# Shaping a nanobody against a bacterial transporter

The target was a transporter from Alphaproteobacteria, or possibly one domain of it. The site spanned several strands and their adjoining loops, mixing aromatic and aliphatic surfaces with polar and charged groups.

Target sequence: MGSNRWSVAVQPGFLFNITPKWSVDLGGDVTIYGHNRHGLGGVEVEKDASYTALGWVNYNASDKTMFSAGATASWGGAETVGSIKGADVESTTVRAAWSQMLNPTTQFLMEVGHDVDAQNTFKRDTTLTLRLAKFF

Starting nanobody: QVQLQESGGGLVQPGGSLRLSCAASGSDSKFNSMGWYRQVPGKERELVATIGNGGFTFFADSARGRFTISRGNAKNTVYLQMNNLKPEDTAVYYCWSIRRGPLGSTTWGQGTQVTVSS

Computed backbone of the complex, before any changes:
């Protein structure tokens, strides 16, 4: 069953180097959804705007190695099916990351995240993420 | 957050030298890794040299020994000194900048033409 809903997102971000050793990243997302007129039996399905806020504090241990700590919070996105409105979804995740430059254009990143508030969602646990990025 | 402006390109004879400059603006420009790529029309961009905010450098094989990369005292300007230029070095040279970390990103300049011809 394919999606019959449009969405538009605005994703502001701000990056600050405070000192050669410390930097801060701030970001967000606001997603606005269109109506789905071909949902359940022709019933109109609406979705409230979704919001995400995130932040990272970064420590440059060396020219190659960075350690970071951060958090992500999400909320909103309640759905209305006909005249029946569902609940908002709220989530907060704390994160820590190790970033290692393997060469001047390649970054390895290891991230551990832990959900600390999963109200109105399924229970969530700890996640481990590994990423390899090539900068062009 | 970061904007890059290249300068110093031009026409030079084989064996000559040029010094390219890249001025970065923005509140965090002097802490990002910066470097140079070049592109011959119809070919992919080629990494030339990179310098980190702590001075760590890297050179492509084609540039090693002939080119030098440095940062100015304020670290918001990067220089590429190109010596013993060859016709094969003819290209548009682009400055770029890397912010590392979980929200890593890149920024590119507009490019400056270098032509090595007799």
């Amino acid at each position: 069953m394919g999606s019959n809903r449009w969405s538009v997102a605005v994703q502001p971000g701000f990056l600050f180097n405070i000192t050669p050793k410390w930097s801060v990243d701030l970001g967000g997302d606001v997603t606005i959804y269109g109506h789905n007129r071909h949902g359940l039996g022709g019933v109109e399905v609406e979705k409230d705007a979704s919001y995400t806020a995130l932040g990272w504090v970064n420590y440059n241990a060396s020219d190659k190695t960075m350690f970071s700590a951060g958090a992500t919070a999400s909320w909103g996105g309640a759905e209305t099916v006909g005249s029946i409105k569902g609940a908002d979804v709220e989530s907060t995740t704390v994160r820590a990351a190790w970033s290692q430059m393997l060469n001047p254009t390649t970054q390895f990143l290891m991230e551990v995240g832990h959900d600390v508030d999963a109200q109105n969602t399924f229970k969530r646990d700890t996640t481990l993420t590994l990423r390899l990025a090539k900068f062009f | 957050q970061v904007q890059l402006q290249e300068s110093g390109g031009g026409l030079v004879q084989p064996g000559g030298s040029l010094r390219l400059s890249c001025a970065a603006s923005g509140s965090d420009s002097k802490f990002n890794s910066m470097g140079w790529y070049r592109q011959v029309p119809g070919k992919e961009r080629e990494l030339v040299a990179t310098i980190g905010n702590g001075g760590f450098t890297f050179f492509a094989d084609s540039a090693r020994g002939r080119f030098t990369i440095s940062r100015g005292n304020a670290k918001n300007t990067v220089y590429l000194q190109m010596n013993n230029l060859k016709p094969e070095d003819t290209a548009v040279y682009y400055c770029w900048s890397i912010r590392r970390g979980p929200l890593g990103s890149t920024t590119w300049g507009q490019g400056t033409q270098v032509t090595v011809s007799s």

Every structure and outcome described here came from computation, with no affinity measured. Residues are numbered sequentially along each chain, without an antibody numbering scheme.

At the start, the binder's CDR1 loop lay against target Asn17, Thr19 and Pro20, CDR2 met target Asp63, Lys64 and Pro104, and CDR3 reached across the strands. Each candidate was made from the best design so far and compared with it.

## CDR3 across the strands

With I98W/G101S, the binder was predicted to hold the target far less firmly. Binder Ile98 had rested against target Thr105 and Phe135, while the backbone of Gly101 hydrogen-bonded to target Gln107. Both mutations added bulk and may have crowded the loop, but the candidate could not be placed reliably enough to tell.

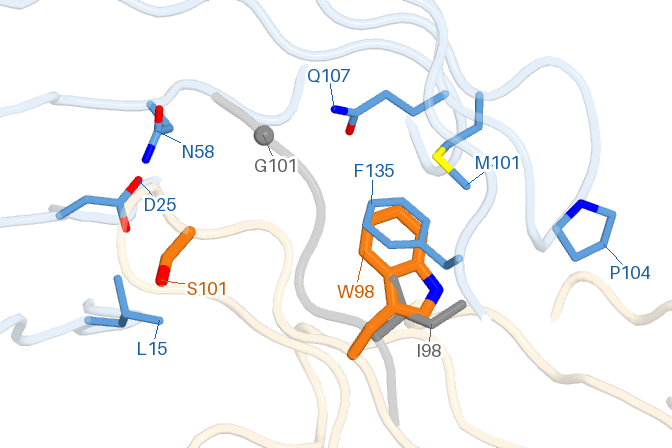
I98W/G101S laid onto the earlier pose, with old side chains gray, new ones orange and target residues, including Gln107 and Phe135, blue. Dashes in these pictures mark polar contacts in a single prediction; the description keeps to bonds found in a majority of the models.

Given F58S/G101R, binding was expected to be greatly diminished. The binder lost the Phe58 ring that had touched target Pro104, and gained a long, charged side chain where Gly101 had met target Gln107. No dependable binding arrangement emerged.

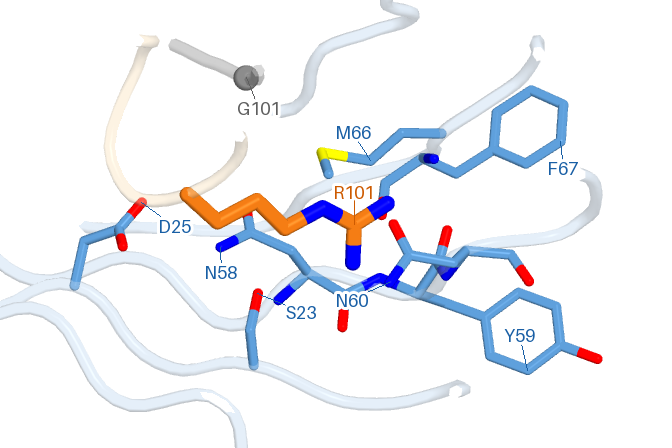
G101R laid onto the earlier pose, near target Asp25, Asn58 and Met66.

Candidate G101S/P102A showed a large loss of predicted affinity. Binder Pro102 had nestled against target Trp56, Ser68 and Leu109, with a backbone hydrogen bond to Arg131. Alanine offers less surface and less rigidity, but the new pose was uncertain and the serine could equally have been responsible.

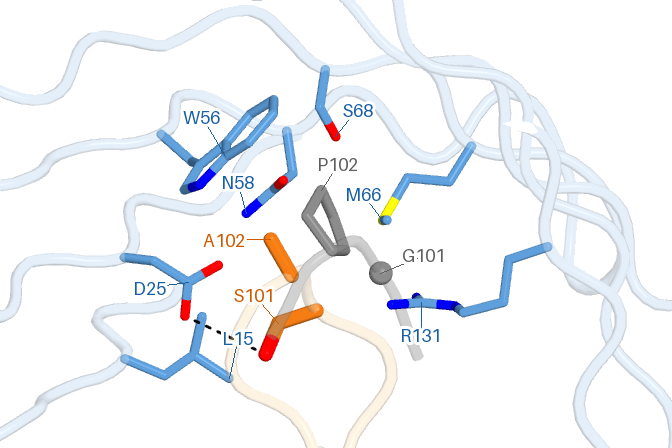
G101S/P102A among target Trp56, Ser68 and Arg131.

For modelled binding, I98R/G101M was very harmful. It put a charge where binder Ile98 had touched the nonpolar ring of target Phe135, and again replaced the glycine. The new contacts could not be established, and the starting nanobody remained the best design so far.

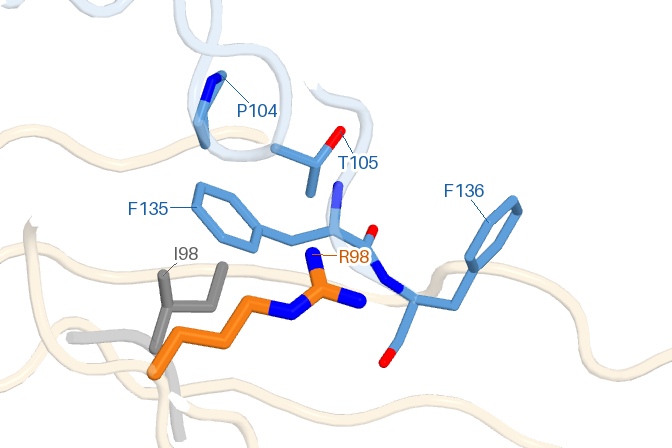
I98R laid onto the earlier pose, beside target Thr105, Phe135 and Phe136.

## CDR2 and the CDR3 tip

With G52F/L103R, the binder was predicted to hold the target more firmly. Binder Gly52 had only grazed target Asp63, whereas Phe52 lay against it. Binder Arg103 kept leucine's contacts with target Asp25 and Trp56, reached Leu54, formed a salt bridge with Asp25 and hydrogen-bonded to the Leu26 backbone. Arginine plausibly suited this patch by pairing a greasy stem with a positive tip.

Some contacts disappeared, including those of binder Ile98 with target Thr105 and binder Arg99 with target Asn17. Neither mutation could be credited alone, and both were carried forward.

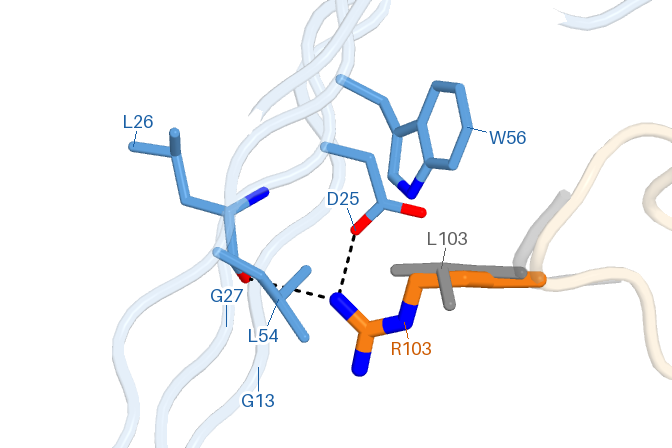
L103R beside target Asp25, Leu26, Leu54 and Trp56.

Given G101R alone, expected binding fell sharply. Where the binder's glycine had bonded through its backbone to target Gln107, arginine left no trustworthy pose. This suggested that the position needed glycine's small size or its unusual backbone freedom.

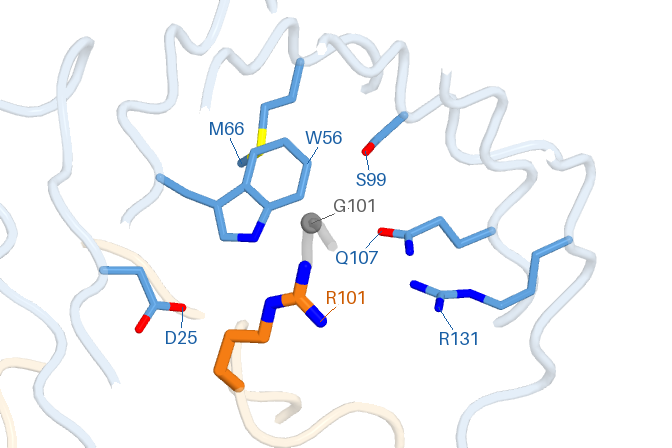
G101R laid onto the earlier pose, among target Trp56, Met66 and Gln107.

Candidate S105T left predicted affinity about level and was not kept. Both serine and threonine only brushed target Phe135, so the added methyl group apparently had little to do. A new hydrogen bond from binder Arg100 to the backbone of target Thr65 brought no evident benefit.

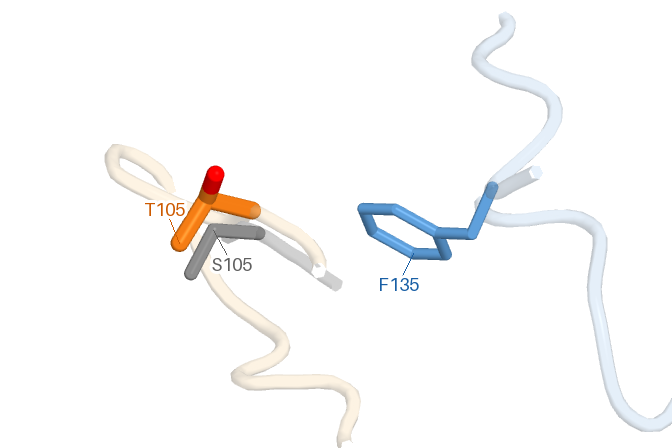
S105T near target Phe135.

For predicted binding, R100V/T106W was severely damaging. Binder Arg100 had hydrogen-bonded to target Asn60 and the backbones of Ser62 and Asp63, while lying along Asp63, Met66 and Met101. Short, nonpolar valine retained only the Met101 contact. Binder Trp106 met target Phe135, where threonine had met Phe136.

Elsewhere, binder Gly55 and Pro102 lost their backbone hydrogen bonds to the target, though Arg45 gained a bond to it. Dismantling the Arg100 network was a likely cause, but the tryptophan may have contributed.

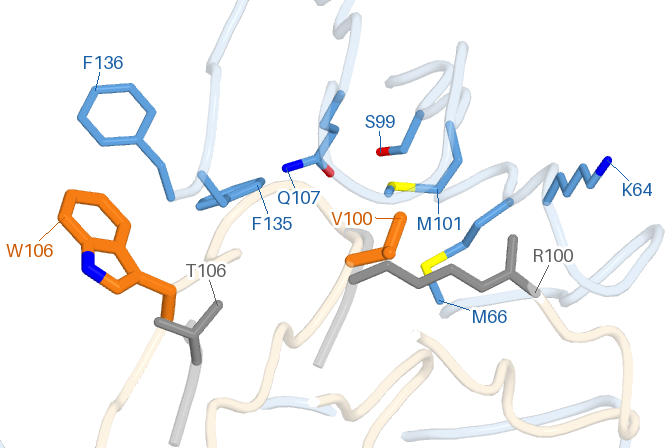
R100V/T106W with target Met66, Met101, Phe135 and Phe136.

With F58L/G101D, the modelled grip on the target was far weaker. Leucine replaced the binder's ring against target Pro104, and aspartate brought a charge to the glycine position by target Gln107. Burying a carboxylate is costly, although without a reliable pose that explanation remained conjecture.

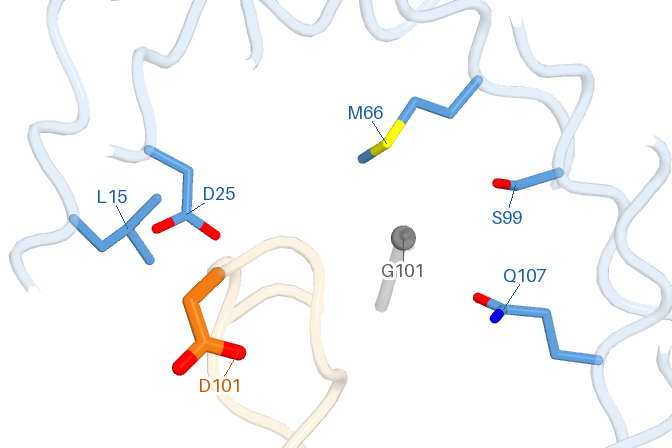
G101D laid onto the earlier pose, near target Asp25, Met66 and Gln107.

Given I98F/P102L, much poorer binding was expected. Binder Ile98 had touched target Phe135, and binder Pro102 had fitted against target Trp56, Ser68 and Leu109. Both replacements were hydrophobic, yet no convincing complex formed, suggesting that shape mattered as well as greasiness.

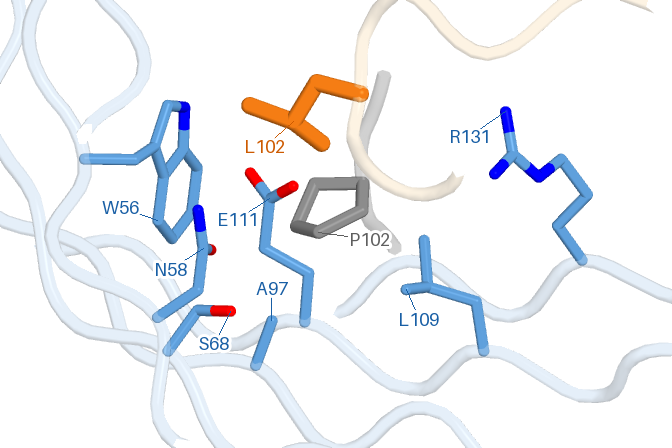
P102L among target Trp56, Ser68, Leu109 and Arg131.

## CDR3 and its neighbouring loops

Candidate N53R/G104V came out about even in predicted affinity and was set aside. Binder Asn53 had scarcely reached the target, whereas Arg53 hydrogen-bonded to target Asn17 and the Thr19 backbone. Binder Val104 settled against target Phe135, but binder Phe31 lost target Pro20. The added contacts did not translate into an advantage.

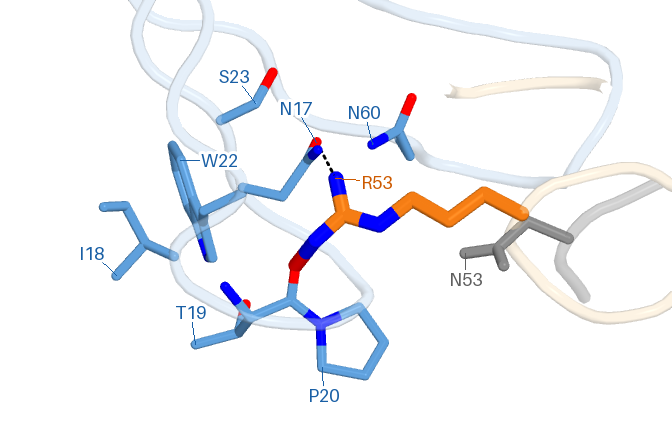
N53R near target Asn17, Thr19 and Pro20.

For computed binding, I98T/R99Y was highly detrimental. Binder Ile98 and Arg99 had leaned on target Phe135 and Leu15, respectively. A smaller, more polar threonine and a stiff tyrosine ring may have matched those surfaces poorly, but the candidate's placement was too uncertain to say.

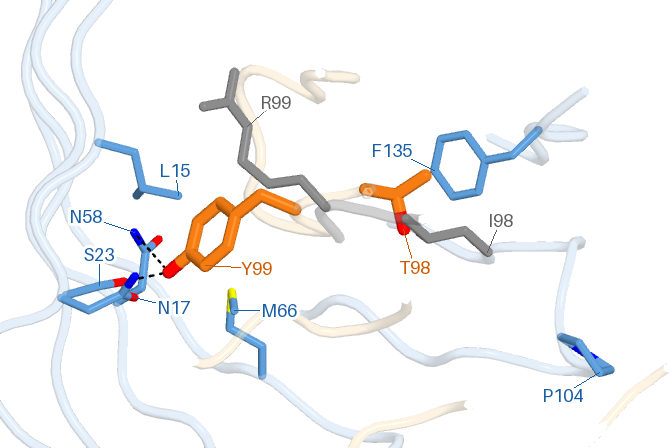
I98T/R99Y with target Leu15, Asn17 and Phe135.

With G101T, the binder was predicted to hold on much less firmly. Threonine kept the backbone bond to target Gln107, touched Leu15, Asn58 and Met66, and hydrogen-bonded to Asp25. Binder Arg100 gained backbone bonds too, while binder Arg103 lost target Trp56. The contacts alone did not explain so large a drop; perhaps accommodating a side chain strained the loop.

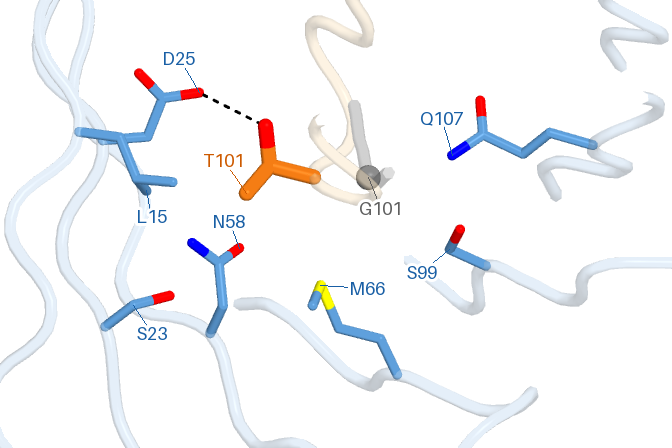
G101T among target Leu15, Asp25, Asn58, Met66 and Gln107.

Given S33N/I98L, binding was expected to improve. Binder Leu98 kept isoleucine's contact with target Phe135 and also reached target Met101, while binder Phe52 gained target Lys64. Leucine branches farther from the backbone, which may have fitted this nonpolar patch better. Binder position 33 made no consistent target contact before or after, though an indirect effect remained possible. Both mutations joined the best design so far.

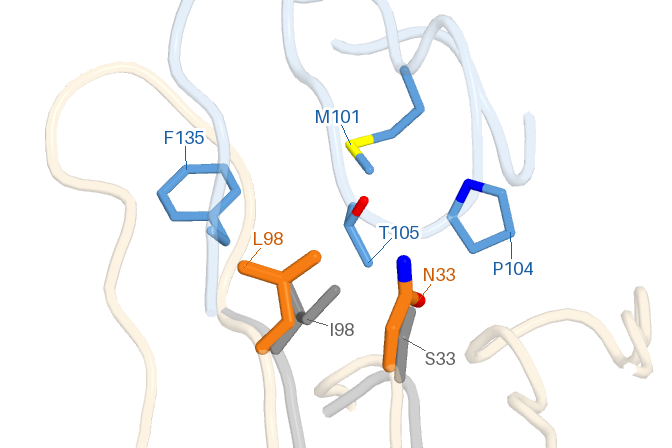
S33N/I98L with target Met101, Thr105 and Phe135.

Candidate F58H/R103L gave roughly equal predicted affinity and was not adopted. Binder His58 preserved a ring against target Pro104. Binder Leu103 still touched target Asp25 and Trp56 but gave up Leu54 and the salt bridge. Unless the histidine compensated, that bridge probably contributed little.

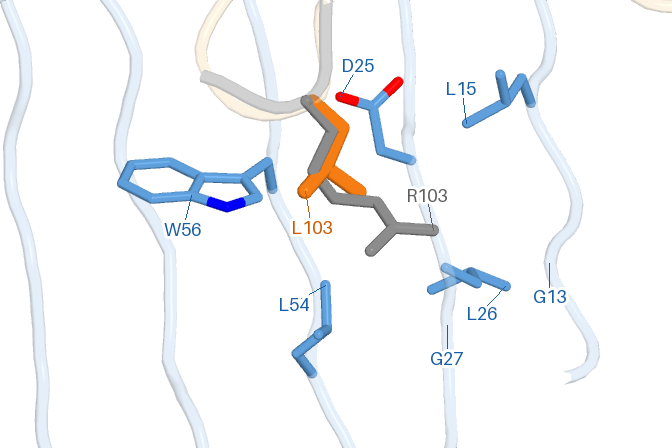
R103L beside target Asp25, Leu54 and Trp56.

For modelled binding, G54S/G101T was strongly unfavorable. Binder Ser54 kept the backbone hydrogen bond to target Asp63 and added a side-chain bond. Binder Thr101 again met target Leu15, Asp25, Asn58 and Met66, but now lost its bond to Gln107. Binder Phe52 also parted from target Lys64 and Met101, and binder Gly55 from target Asp63. The earlier result with G101T alone made threonine the likelier cause.

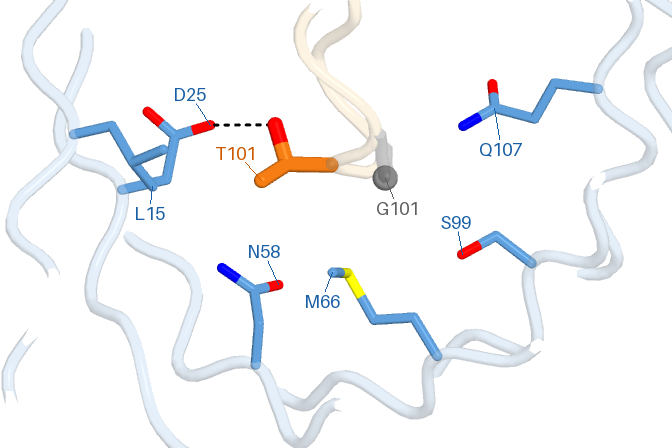
G101T near target Asp25, Asn58, Met66 and Gln107.

With F31Y/R103H, the predicted hold on the target was weaker. Binder Tyr31 kept target Asn17 and Pro20 but lost Thr19, and binder Phe52 lost target Lys64. Binder His103 retained only target Trp56. Both arginine and leucine had also touched target Asp25, so losing that contact may have mattered, although the mutations were not separated.

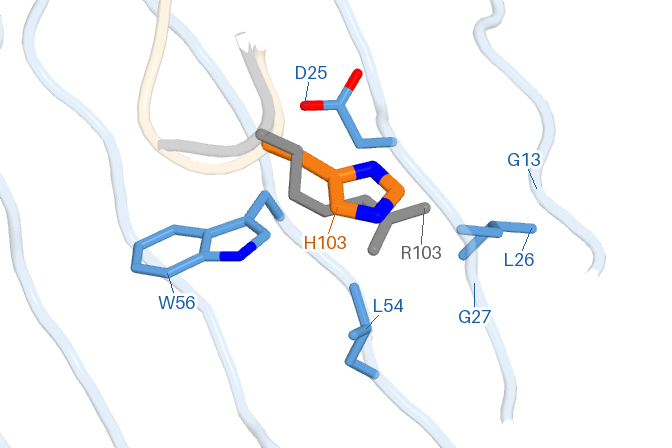
R103H with target Asp25, Leu54 and Trp56.

Given G104P, stronger binding was expected, and the mutation was kept. Binder Gly104 had only skimmed target Phe135, whereas proline rested against it. Proline pairs well with aromatic rings and may also have steadied the loop, apparently outweighing a lost hydrogen bond from binder Thr106 to the backbone of target Phe136.

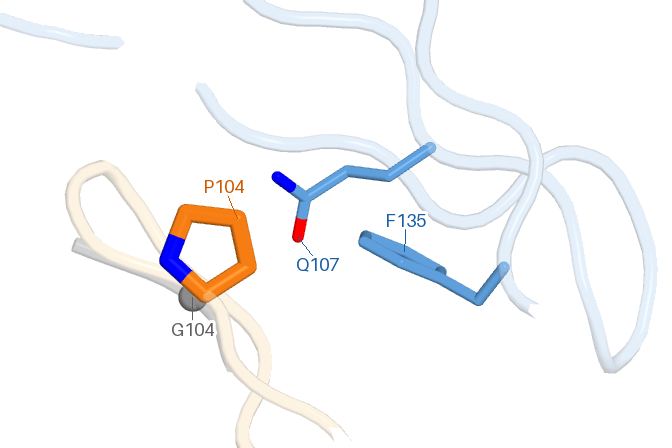
G104P beside target Gln107 and Phe135.

## The whole interface

The best design overall carried S33N/G52F/I98L/L103R/G104P. Its predicted binding was far better than that of the starting nanobody, and its interface was modelled with confidence.

Final sequence: QVQLQESGGGLVQPGGSLRLSCAASGSDSKFNNMGWYRQVPGKERELVATIFNGGFTFFADSARGRFTISRGNAKNTVYLQMNNLKPEDTAVYYCWSLRRGPRPSTTWGQGTQVTVSS

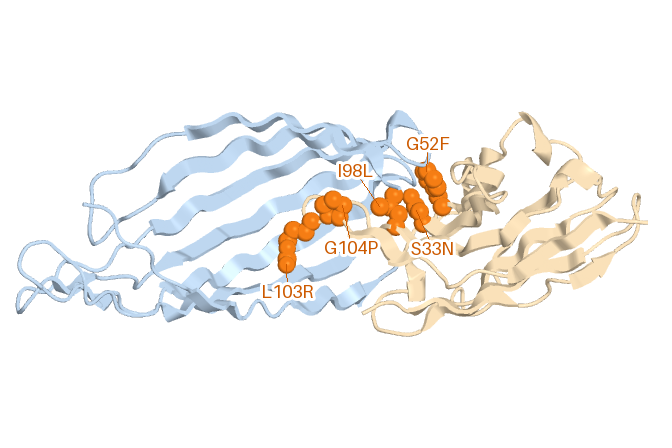
The final complex, with the target pale blue, the binder pale orange and side chains that differ from the start as orange spheres.

The predictions favored a closely fitted CDR3, above all with glycine at binder position 101, its backbone bonded to target Gln107. Every candidate that replaced it fared far worse, even when contacts were added. Beside it, binder Arg100 supplied hydrogen bonds around target Asn60 and Asp63, Arg99 covered target Leu15, and Pro102 fitted against target Trp56. These appeared worth preserving, although each was changed only alongside another mutation.

Around target Phe135, the predictions favored moderately sized nonpolar side chains: proline at binder position 104 and leucine at 98, the latter introduced with Asn33. Aromatic, charged or polar residues at 98 appeared only in much poorer double mutants. Binder position 103 accepted arginine or leucine, both spanning target Asp25 and Trp56, while histidine looked less suitable.

In CDR2, the favored design set rings at positions 52 and 58 against the target's loops and offered backbone hydrogen bonds to target Asp63. The predictions argued against trading the fit of the central CDR3 residues for extra bulk or extra contacts.